Antibody replacements against the leucine-responsive regulatory protein

The target, the leucine-responsive regulatory protein of Gammaproteobacteria, whose residues appear without a chain label: MLVKRTPVWVQIELKAHNAESFARFEALVHDTPEVTECVAVGGGVDYLVKFEATTIDTYQRLIDEWLVSDVGIERYFTYIVTKTVKRPSASISIDDLAT

The starting Fv, with its heavy chain (HC) and light chain (LC) each numbered sequentially: VH: DVQLQESGPSLVKPSQTLSLTCSVTGDSSTILRWSWIRKFPGNRLEYMGYVSYEGGKYYNPSLKSRISITRDTSKNQYYLDLNSVTTEDTATYYCANWFLYYWGQGTLVTVSA VL: DIVLTQSPATLSVTPGNSVSLSCRASQSISSLLHWYQQKSHESPRLLIKYASTLESGIPSRFRGRGRGTRFRLSINSVETEDFGMYFCQQGASKPYTFGGGTKLEIK

Folding the sequences together gives this model.
Amino acid sequence: MLVKRTPVWVQIELKAHNAESFARFEALVHDTPEVTECVAVGGGVDYLVKFEATTIDTYQRLIDEWLVSDVGIERYFTYIVTKTVKRPSASISIDDLAT
Amino acid sequence: DVQLQESGPSLVKPSQTLSLTCSVTGDSSTILRWSWIRKFPGNRLEYMGYVSYEGGKYYNPSLKSRISITRDTSKNQYYLDLNSVTTEDTATYYCANWFLYYWGQGTLVTVSA
Amino acid sequence: DIVLTQSPATLSVTPGNSVSLSCRASQSISSLLHWYQQKSHESPRLLIKYASTLESGIPSRFRGRGRGTRFRLSINSVETEDFGMYFCQQGASKPYTFGGGTKLEIK
């Protein structure tokens, strides 16, 4: 039986908005295996992060440990995925769409 | 408040397996990952790897297939197994959290015939 | 692996004077460098996170600076409890690595 993973999306706002603070946070993302997607965004939020964990309790441990790291998170907002409506296709590429 | 304590044998013979336990007391509800680090004679520190609460693992390539880090979340304990030890594995072994902000007191393990 | 080179290996100082310790990385690690103190028969103690952020409970006479490949730890007006080993550690790339240490000793 495969271990069930719970998708969670998180909005991240950093305390500072400079190359150093972005690199610091992005390094933490790369070191966190439970993060399966992370994008930098504009418009008042710095990042959207997708966590896949087995339980909500495990997600809470993960985000609390991120906060303890003092990486520079100002605020975060948690969105628990209840339904995946559409997934990106792994077989589509930019070249396929361009031709 | 969280406290870490290493335990295990202080003397191991060459070719045997070194086995250590990290016991965690206090509020560990904010801890996802636990690391092992060792300090050789001469003050050289080496990061050995980690295990996560979910069972995810990372091992330093320098230790290759000799290392195994496991956990028992029901006992709040984390384990280091290092196979086929030599005298070069003589060191003080520490457990720590993922970011190495909190360290145990360390336990000296001597590998000697 | 990212090599961290600490200098000097030993630093002798009279209490009350100020010192500065160096840590150099073999490639850029941004600000992902941490400083630890280790006194005899104790475990490492975190002093500085992310090159310059002072850990809670650490005296303000400790100050870290640097980014990229060059980092320094400064101690203003060294006190007798400051003698011991100091290590830098990078968190930018696995495996995480440590410098060889600087021993701070009484002159």
């Amino acid at each position: 039986m495969l271990v069930k993973r719970t998708p969670v999306w998180v909005q991240i706002e950093l305390k500072a908005h400079n190359a150093e603070s972005f690199a610091r946070f992005e390094a933490l993302v790369h070191d966190t295996p439970e993060v399966t997607e992370c994008v930098a965004v504009g418009g008042g939020v710095d990042y959207l992060v997708k966590f896949e964990a087995t339980t909500i309790d495990t997600y809470q441990r993960l985000i609390d440990e991120w906060l303890v790291s003092d990486v520079g998170i100002e605020r975060y907002f948690t969105y628990i995925v209840t339904k995946t409506v559409k997934r990106p296709s792994a077989s589509i590429s930019i070249d396929d769409l361009a031709t | 408040d969280v406290q870490l304590q290493e335990s295990g044998p202080s003397l191991v013979k060459p070719s045997q397996t070194l086995s250590l336990t990290c016991s965690v007391t206090g509020d560990s509800s904010t801890i996802l990952r636990w690391s092992w680090i060792r300090k050789f004679p001469g003050n050289r520190l080496e990061y050995m790897g980690y295990v996560s609460y979910e069972g995810g693992k990372y091992y330093n390539p320098s230790l290759k297939s000799r290392i195994s880090i496991t956990r028992d979340t029901s006992k709040n304990q984390y384990y280091l197994d290092l196979n086929s030890v030599t005298t070069e594995d003589t060191a003080t072994y520490y457990c720590a959290n993922w970011f190495l902000y909190y360290w145990g007191q360390g336990t000296l393990v001597t590998v000697s015939a | 692996d990212i090599v961290l080179t600490q200098s000097p290996a030993t630093l002798s100082v009279t209490p009350g004077n100020s010192v500065s310790l160096s840590c150099r990385a073999s490639q850029s690690i941004s600000s992902l460098l941490h400083w630890y103190q280790q006194k005899s028969h104790e475990s490492p103690r975190l002093l500085i996170k992310y090159a310059s952020t002072l850990e809670s409970g650490i005296p303000s006479r400790f100050r870290g600076r640097g980014r990229g490949t060059r980092f320094r730890l400064s101690i203003n007006s060294v006190e007798t409890e400051d003698f011991g080993m100091y290590f830098c550690q990078q968190g930018a790339s696995k495996p995480y690595t440590f410098g060889g240490g600087t021993k701070l000793e009484i002159k």

Every structure, and every verdict on whether binding rose, fell or held, came from computation rather than measurement.

1. HC Glu54Asp seemed to leave predicted affinity intact. In CDR-H2, the glutamate had rested against the target's Thr54 and Thr58, hydrogen-bonding to both. The shorter aspartate exchanged these contacts for a salt bridge with Arg5, but lay near the like-charged Glu34. The trade was apparently even, and the starting design remained the incumbent.

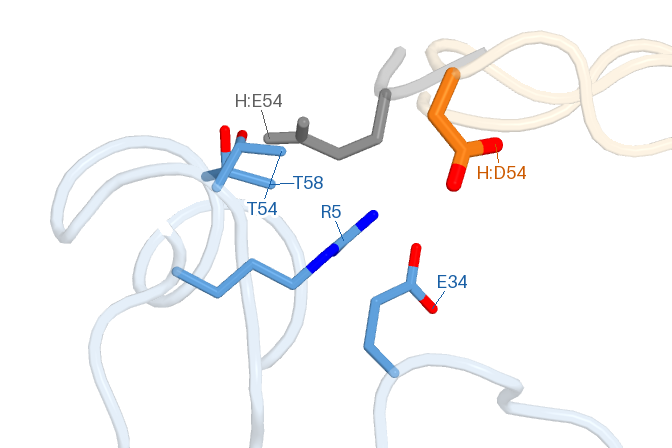
HC Glu54Asp beside target Arg5, Glu34, Thr54 and Thr58, with the old side chain gray, the new one orange and the target's residues blue. These views use one predicted model apiece and draw its polar contacts as dashes; the text follows the consensus of the predictions, so the two can differ.

2. The outcome of HC Arg33Ser + LC Lys49His + LC Tyr96Leu was a large loss of predicted binding. HC Arg33 in CDR-H1 had paired with Glu34, framework LC Lys49 with Asp70, and LC Tyr96 in CDR-L3 had hydrogen-bonded to Asp31. The mutant could not be placed reliably, perhaps because it withdrew partners from all these acids at once.

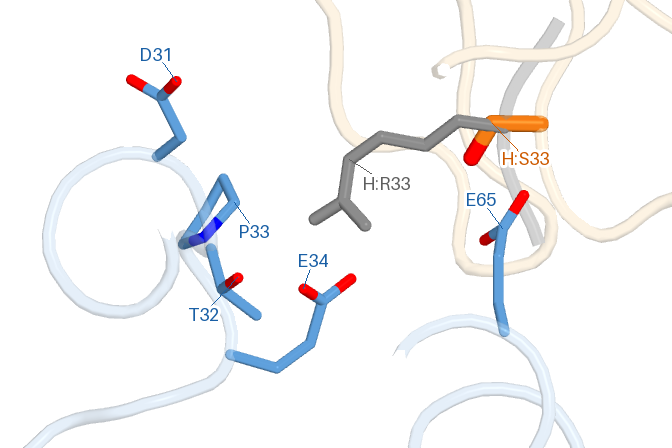
HC Arg33Ser, laid onto the earlier design's pose, with target Asp31, Thr32, Pro33, Glu34 and Glu65.

3. Here's what HC Glu54Arg did to this binder: it sharply lowered predicted affinity. No dependable binding mode emerged. A long, positive side chain probably fitted poorly where glutamate had bonded to the threonines, within reach of the target's own Arg5.

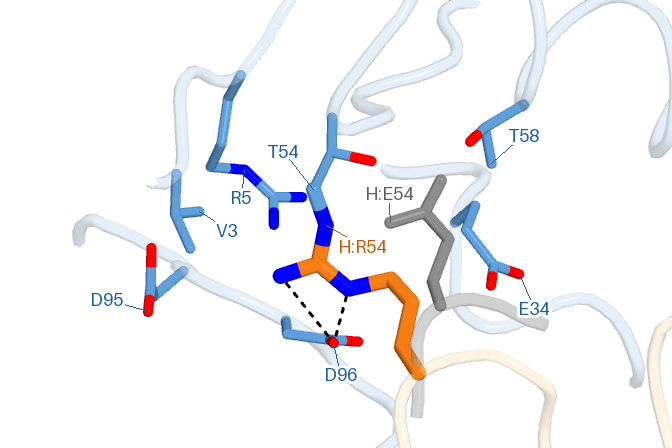
HC Glu54Arg with target Val3, Arg5, Glu34, Thr54, Thr58, Asp95 and Asp96.

4. LC Leu32Lys + LC Tyr50Arg + LC Gly91Asn seemed to diminish predicted affinity severely. LC Leu32 in CDR-L1 had touched Ala27, LC Tyr50 in CDR-L2 had covered Arg24, Asp70 and Val71, and LC Gly91 in CDR-L3 had no regular partner. The mutant's position was uncertain, so repulsion between the new positive charges and Arg24 was only a possible explanation.

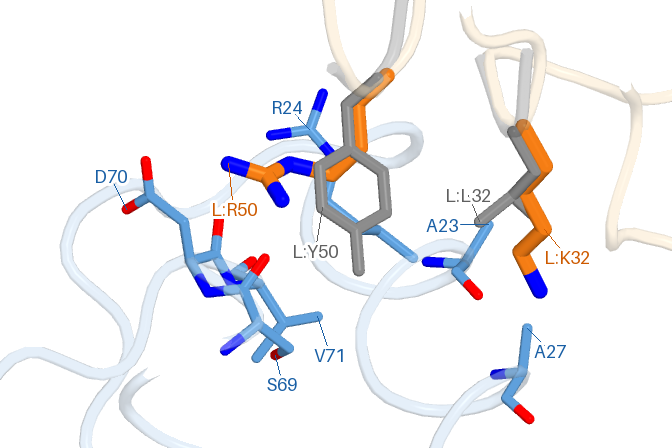
LC Tyr50Arg and LC Leu32Lys, laid onto the earlier design's pose, with target Ala23, Arg24, Ala27, Ser69, Asp70 and Val71.

5. The outcome of HC Leu32Phe was a gain in predicted binding. This CDR-H1 leucine had leaned on Leu62, with its backbone hydrogen-bonded to Glu65. Phenylalanine kept both contacts and spread across Glu34, Thr58, Arg61 and Glu65, while neighboring HC Arg33 gained a salt bridge to Glu65. The ring presumably filled space between the target's helix and loop that leucine had left open. This mutant became the incumbent.

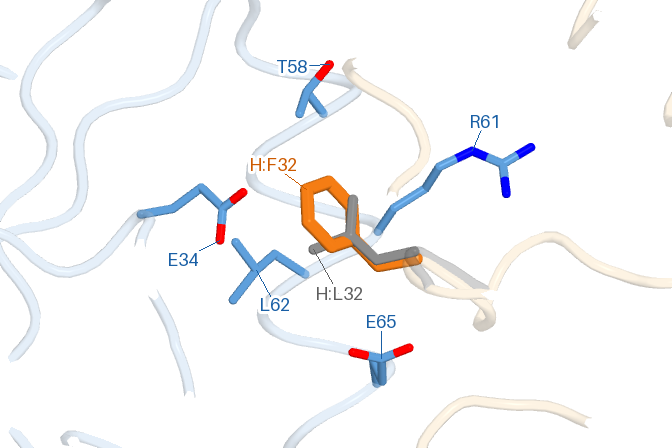
HC Leu32Phe with target Glu34, Thr58, Arg61, Leu62 and Glu65.

6. Here's what LC Ser30Arg + LC Lys49Arg + LC Tyr96Val did: it greatly lowered predicted affinity. LC Arg30 in CDR-L1 found no lasting partner, and LC Val96 lost the hydrogen bond to Asp31. LC Arg49 kept its charge but gave up the Asp70 salt bridge, bonding instead to the backbone of Ser69. HC Tyr101 in CDR-H3 lost its own hold on Ser69, so the bulkier arginine may have displaced it.

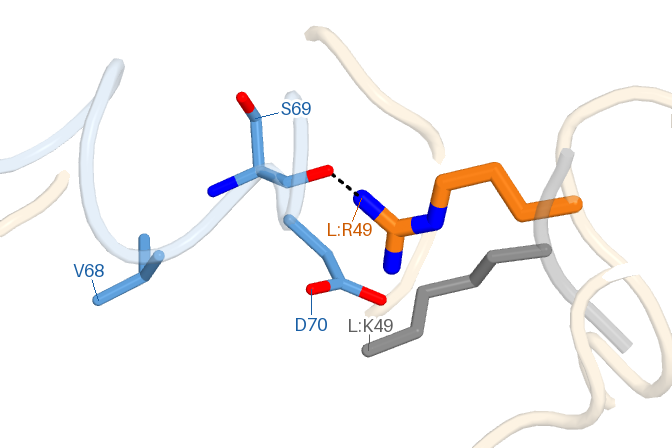
LC Lys49Arg with target Val68, Ser69 and Asp70.

7. HC Tyr53Phe + LC Ser30Asn + LC Leu32Phe seemed to diminish predicted affinity. HC Phe53 in CDR-H2 lay against Arg61 as the tyrosine had, and LC Asn30 only grazed Ala23, like the serine. LC Phe32 reached Ala23 and Ala27 as well as Arg24, the leucine's partner in the incumbent. These contacts did not explain the loss.

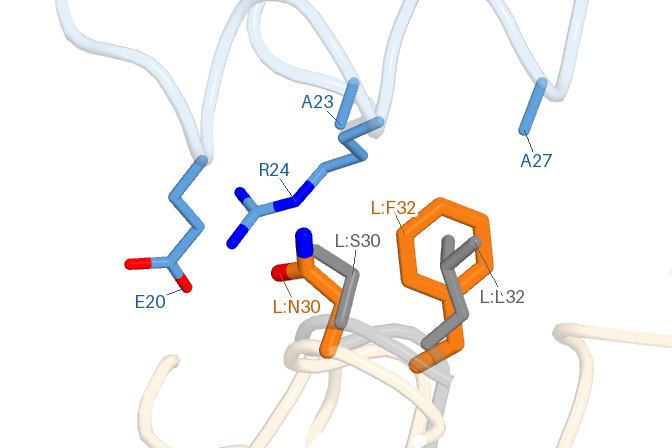
LC Leu32Phe and LC Ser30Asn with target Glu20, Ala23, Arg24 and Ala27.

8. The outcome of HC Ser28Arg + HC Phe32Trp + HC Arg33Lys was a loss of predicted binding. All lay in CDR-H1. HC Trp32 covered the same surface as phenylalanine and hydrogen-bonded to Glu34, but the backbone bonds from this loop's replaced residues to Arg61 and Glu65 disappeared. HC Lys33 turned from Glu34 and Glu65 toward Asp31. The loop may have sat less snugly, though no single replacement could be blamed.

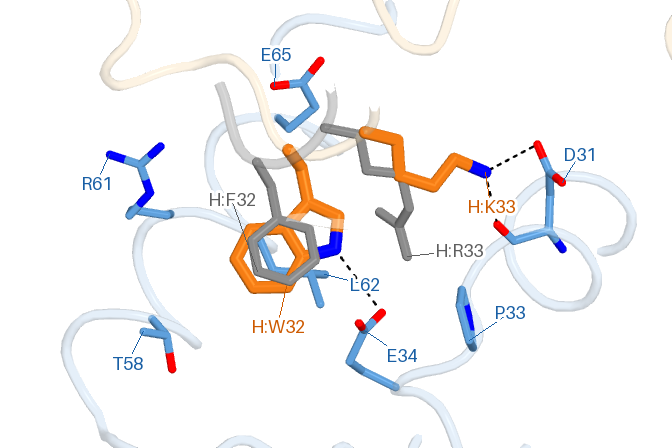
HC Phe32Trp and HC Arg33Lys with target Asp31, Pro33, Glu34, Thr58, Arg61, Leu62 and Glu65.

9. Here's what HC Glu54Gln did: it kept predicted affinity about the same. The amide preserved the hydrogen bonds to Thr54 and Thr58, shedding both the Arg5 salt bridge that glutamate made in the incumbent and the repulsion from Glu34. Those effects may have canceled, suggesting that a negative charge was optional here. The incumbent stayed.

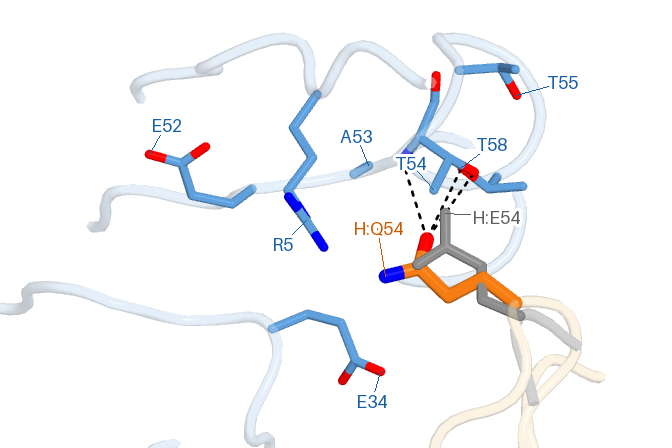
HC Glu54Gln with target Arg5, Glu34, Glu52, Ala53, Thr54, Thr55 and Thr58.

10. HC Arg33Gly seemed to diminish predicted affinity drastically. Glycine retained the backbone hydrogen bond to Glu65 but lost the salt bridges to Glu34 and Glu65, and new contacts from nearby residues did not compensate. As a lone replacement, it showed that the arginine mattered, most likely by supplying positive charge to an acidic patch, although glycine may also have loosened the loop.

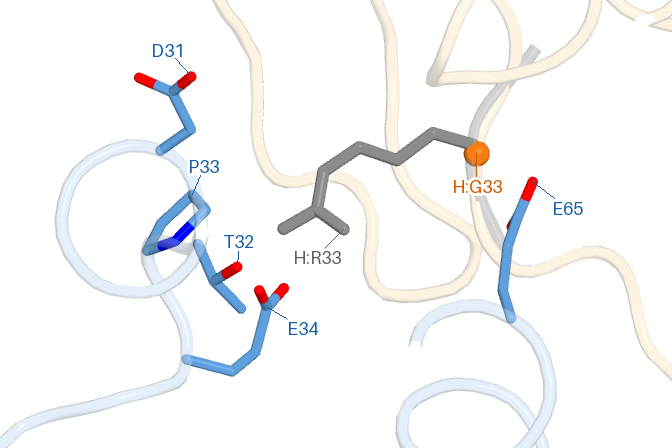
HC Arg33Gly with target Asp31, Thr32, Pro33, Glu34 and Glu65.

11. The outcome of HC Ser28Asp + HC Ile31Val + LC Tyr50Ile was a loss of predicted binding. Both CDR-H1 positions kept their backbone bonds to Arg61, and the aspartate added a salt bridge to it. LC Ile50 still met Asp70 and Val71 but no longer reached Arg24, and LC Arg67 lost its pairing with Glu20. Removing the aromatic face beside Arg24 plausibly cost more than the new bridge returned.

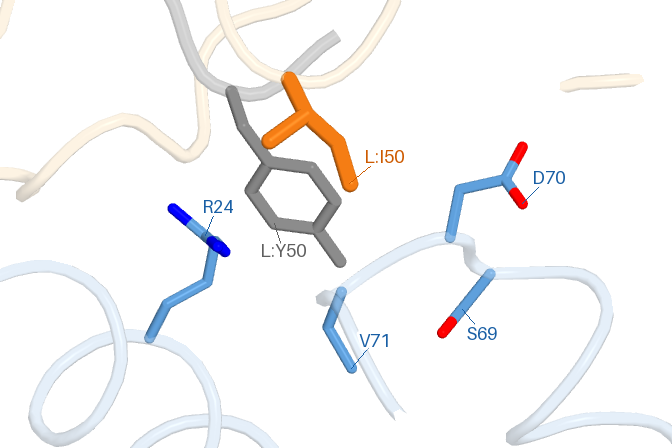
LC Tyr50Ile with target Arg24, Ser69, Asp70 and Val71.

12. Here's what HC Ser28Gly + HC Phe32Pro + LC Ser31Gly did: it lowered predicted affinity steeply. HC Gly28 let go of Arg61, and LC Gly31 in CDR-L1 merely brushed Glu20, where serine had rested. HC Pro32 lost all the ring's contacts and the bond to Glu65. Proline has no backbone hydrogen to donate and restricts loop shape, which made it the likeliest cause.

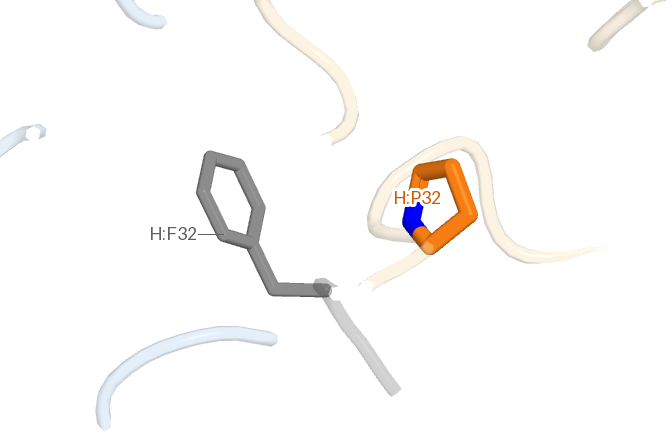
HC Phe32Pro, with the old binder laid onto the new pose and no target residue near enough to draw.

13. HC Ser28Pro + HC Glu54Thr + LC Leu32Phe seemed to diminish predicted affinity. HC Pro28 kept the backbone bond to Arg61, and LC Phe32 added contact with Ala27. HC Thr54 hydrogen-bonded to Glu34 but abandoned Arg5 and the target's Thr54 and Thr58. That retreat may have hurt, although LC Phe32 had also appeared in the weaker mutant 7.

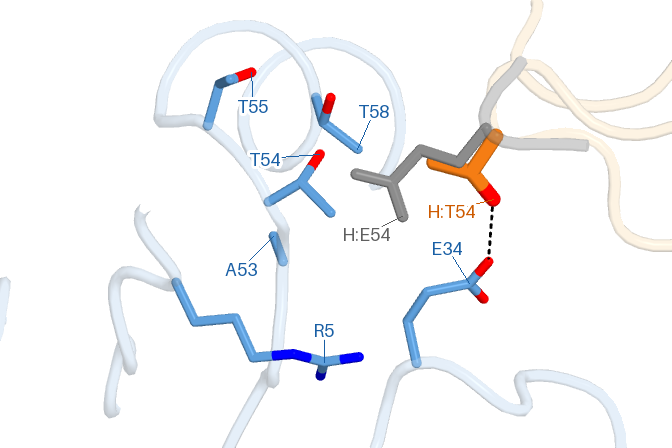
HC Glu54Thr with target Arg5, Glu34, Ala53, Thr54, Thr55 and Thr58.

14. The outcome of HC Tyr53Leu + LC Leu32Ile + LC Lys49Phe was a loss of predicted binding. HC Leu53 still met Arg61, and LC Ile32 still met Arg24. LC Phe49 settled against Ser69 and could not replace lysine's salt bridge to Asp70. Leaving that acid without its partner was a reasonable, though untested, explanation.

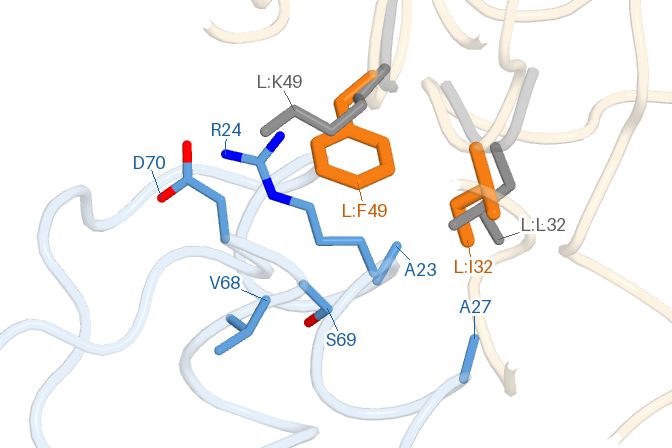
LC Lys49Phe and LC Leu32Ile with target Ala23, Arg24, Ala27, Val68, Ser69 and Asp70.

15. Here's what HC Phe32Tyr + HC Glu54Asp + LC Lys94Arg did: it left predicted affinity essentially unchanged. HC Tyr32 kept the ring's contacts and added a hydrogen bond to Glu34, while LC Arg94 in CDR-L3 turned a glancing contact with Asp31 into a salt bridge. HC Asp54 held both threonines but lost Arg5, and HC Arg33 lost its bridge to Glu34. Gains and losses apparently balanced, and the incumbent stood.

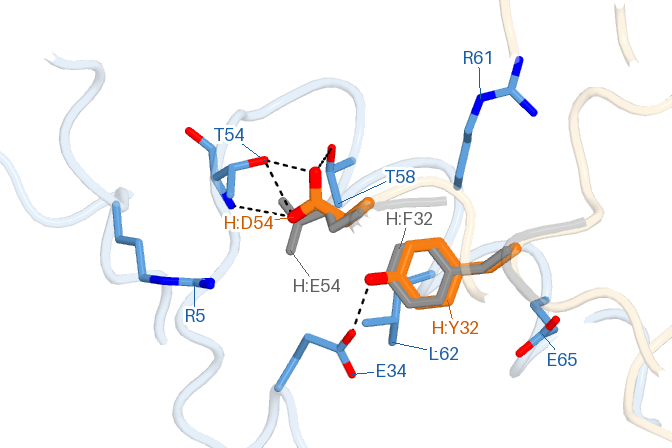
HC Phe32Tyr and HC Glu54Asp with target Arg5, Glu34, Thr54, Thr58, Arg61, Leu62 and Glu65.

16. HC Phe32Tyr + HC Gly56Ile + LC Leu32Ile seemed to enhance predicted affinity. The tyrosine again hydrogen-bonded to Glu34, and LC Ile32 stayed against Arg24. In CDR-H2, where glycine had made no lasting contact, HC Ile56 lay across Pro33 and Glu34. Covering that loop with a nonpolar side chain was a plausible source of the gain, but it was never tested alone. All three replacements entered the new incumbent.

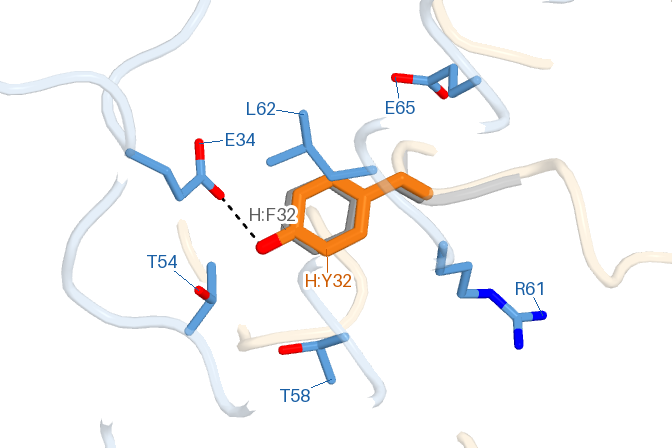
HC Phe32Tyr with target Glu34, Thr54, Thr58, Arg61, Leu62 and Glu65.

17. The outcome of HC Ser29Arg + HC Glu54Asp + LC Tyr96Asn was a gain in predicted binding. HC Arg29 in CDR-H1 only skimmed Arg61 and Asp64, and HC Asp54 kept glutamate's contacts with Arg5 and Thr58. LC Asn96 released Asp31, which gained a salt bridge from HC Arg33 and a hydrogen bond from HC Trp98, while HC Asn97 bonded to Glu65. The benefit may have come indirectly, from a smaller residue letting its neighbors settle. This mutant became the incumbent.

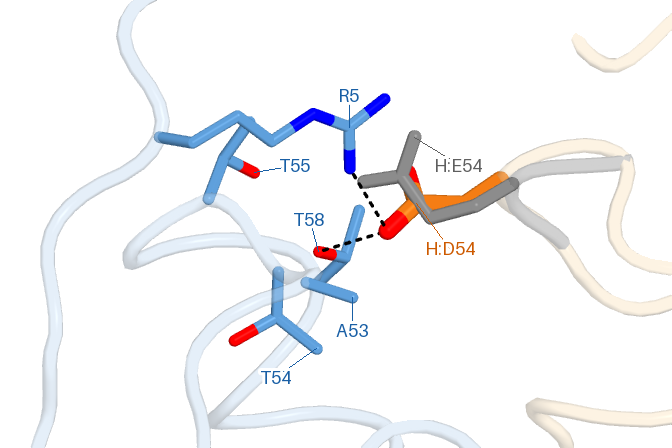
HC Glu54Asp with target Arg5, Ala53, Thr54, Thr55 and Thr58.

That last mutant was the best overall, with a confidently modeled interface and far stronger predicted binding than the start. It carried HC Ser29Arg + HC Leu32Tyr + HC Glu54Asp + HC Gly56Ile + LC Leu32Ile + LC Tyr96Asn.

Its sequence: VH: DVQLQESGPSLVKPSQTLSLTCSVTGDSRTIYRWSWIRKFPGNRLEYMGYVSYDGIKYYNPSLKSRISITRDTSKNQYYLDLNSVTTEDTATYYCANWFLYYWGQGTLVTVSA VL: DIVLTQSPATLSVTPGNSVSLSCRASQSISSILHWYQQKSHESPRLLIKYASTLESGIPSRFRGRGRGTRFRLSINSVETEDFGMYFCQQGASKPNTFGGGTKLEIK

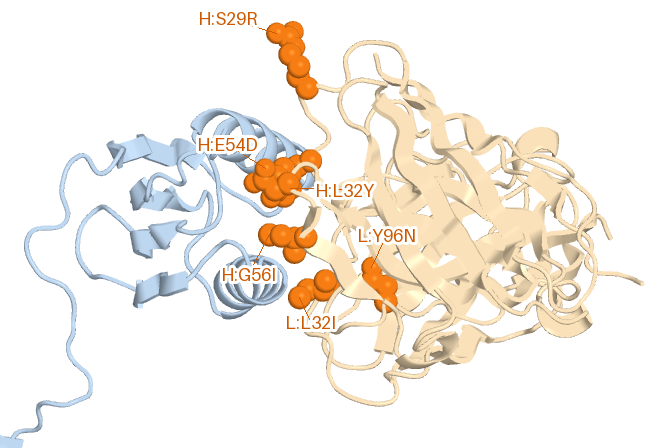
The whole final complex, with the target pale blue, the binder pale orange and side chains that differ from the start as orange spheres.

So what did this target want? The predictions favored phenylalanine or tyrosine at HC 32, lying among Glu34, Thr58, Arg61 and Leu62 with its backbone bonded to Glu65, and arginine at HC 33, facing the acidic Asp31, Glu34 and Glu65. HC 54 accepted glutamate, aspartate or glutamine near Arg5 and Thr58. The best designs also had isoleucine at HC 56 over Glu34, tyrosine at HC 53 against Arg61, and an aliphatic residue at LC 32 beside Arg24. They retained LC Lys49 for Asp70 and LC Tyr50 across Arg24, Asp70 and Val71. The CDR-H3 aromatics, HC Trp98, HC Phe99, HC Tyr101 and HC Tyr102, together covered Leu28, Trp66, Val68 and Ser69, but were never varied.

The predictions argued most directly against glycine at HC 33 and arginine at HC 54. With less certainty, since these came in combinations, they disfavored proline at HC 32, phenylalanine at LC 32, positive charges beside Arg24, and replacing LC Lys49 or LC Tyr50. Overall, they favored filling open space while keeping the target's acids paired, and an extra salt bridge was no guarantee of a gain.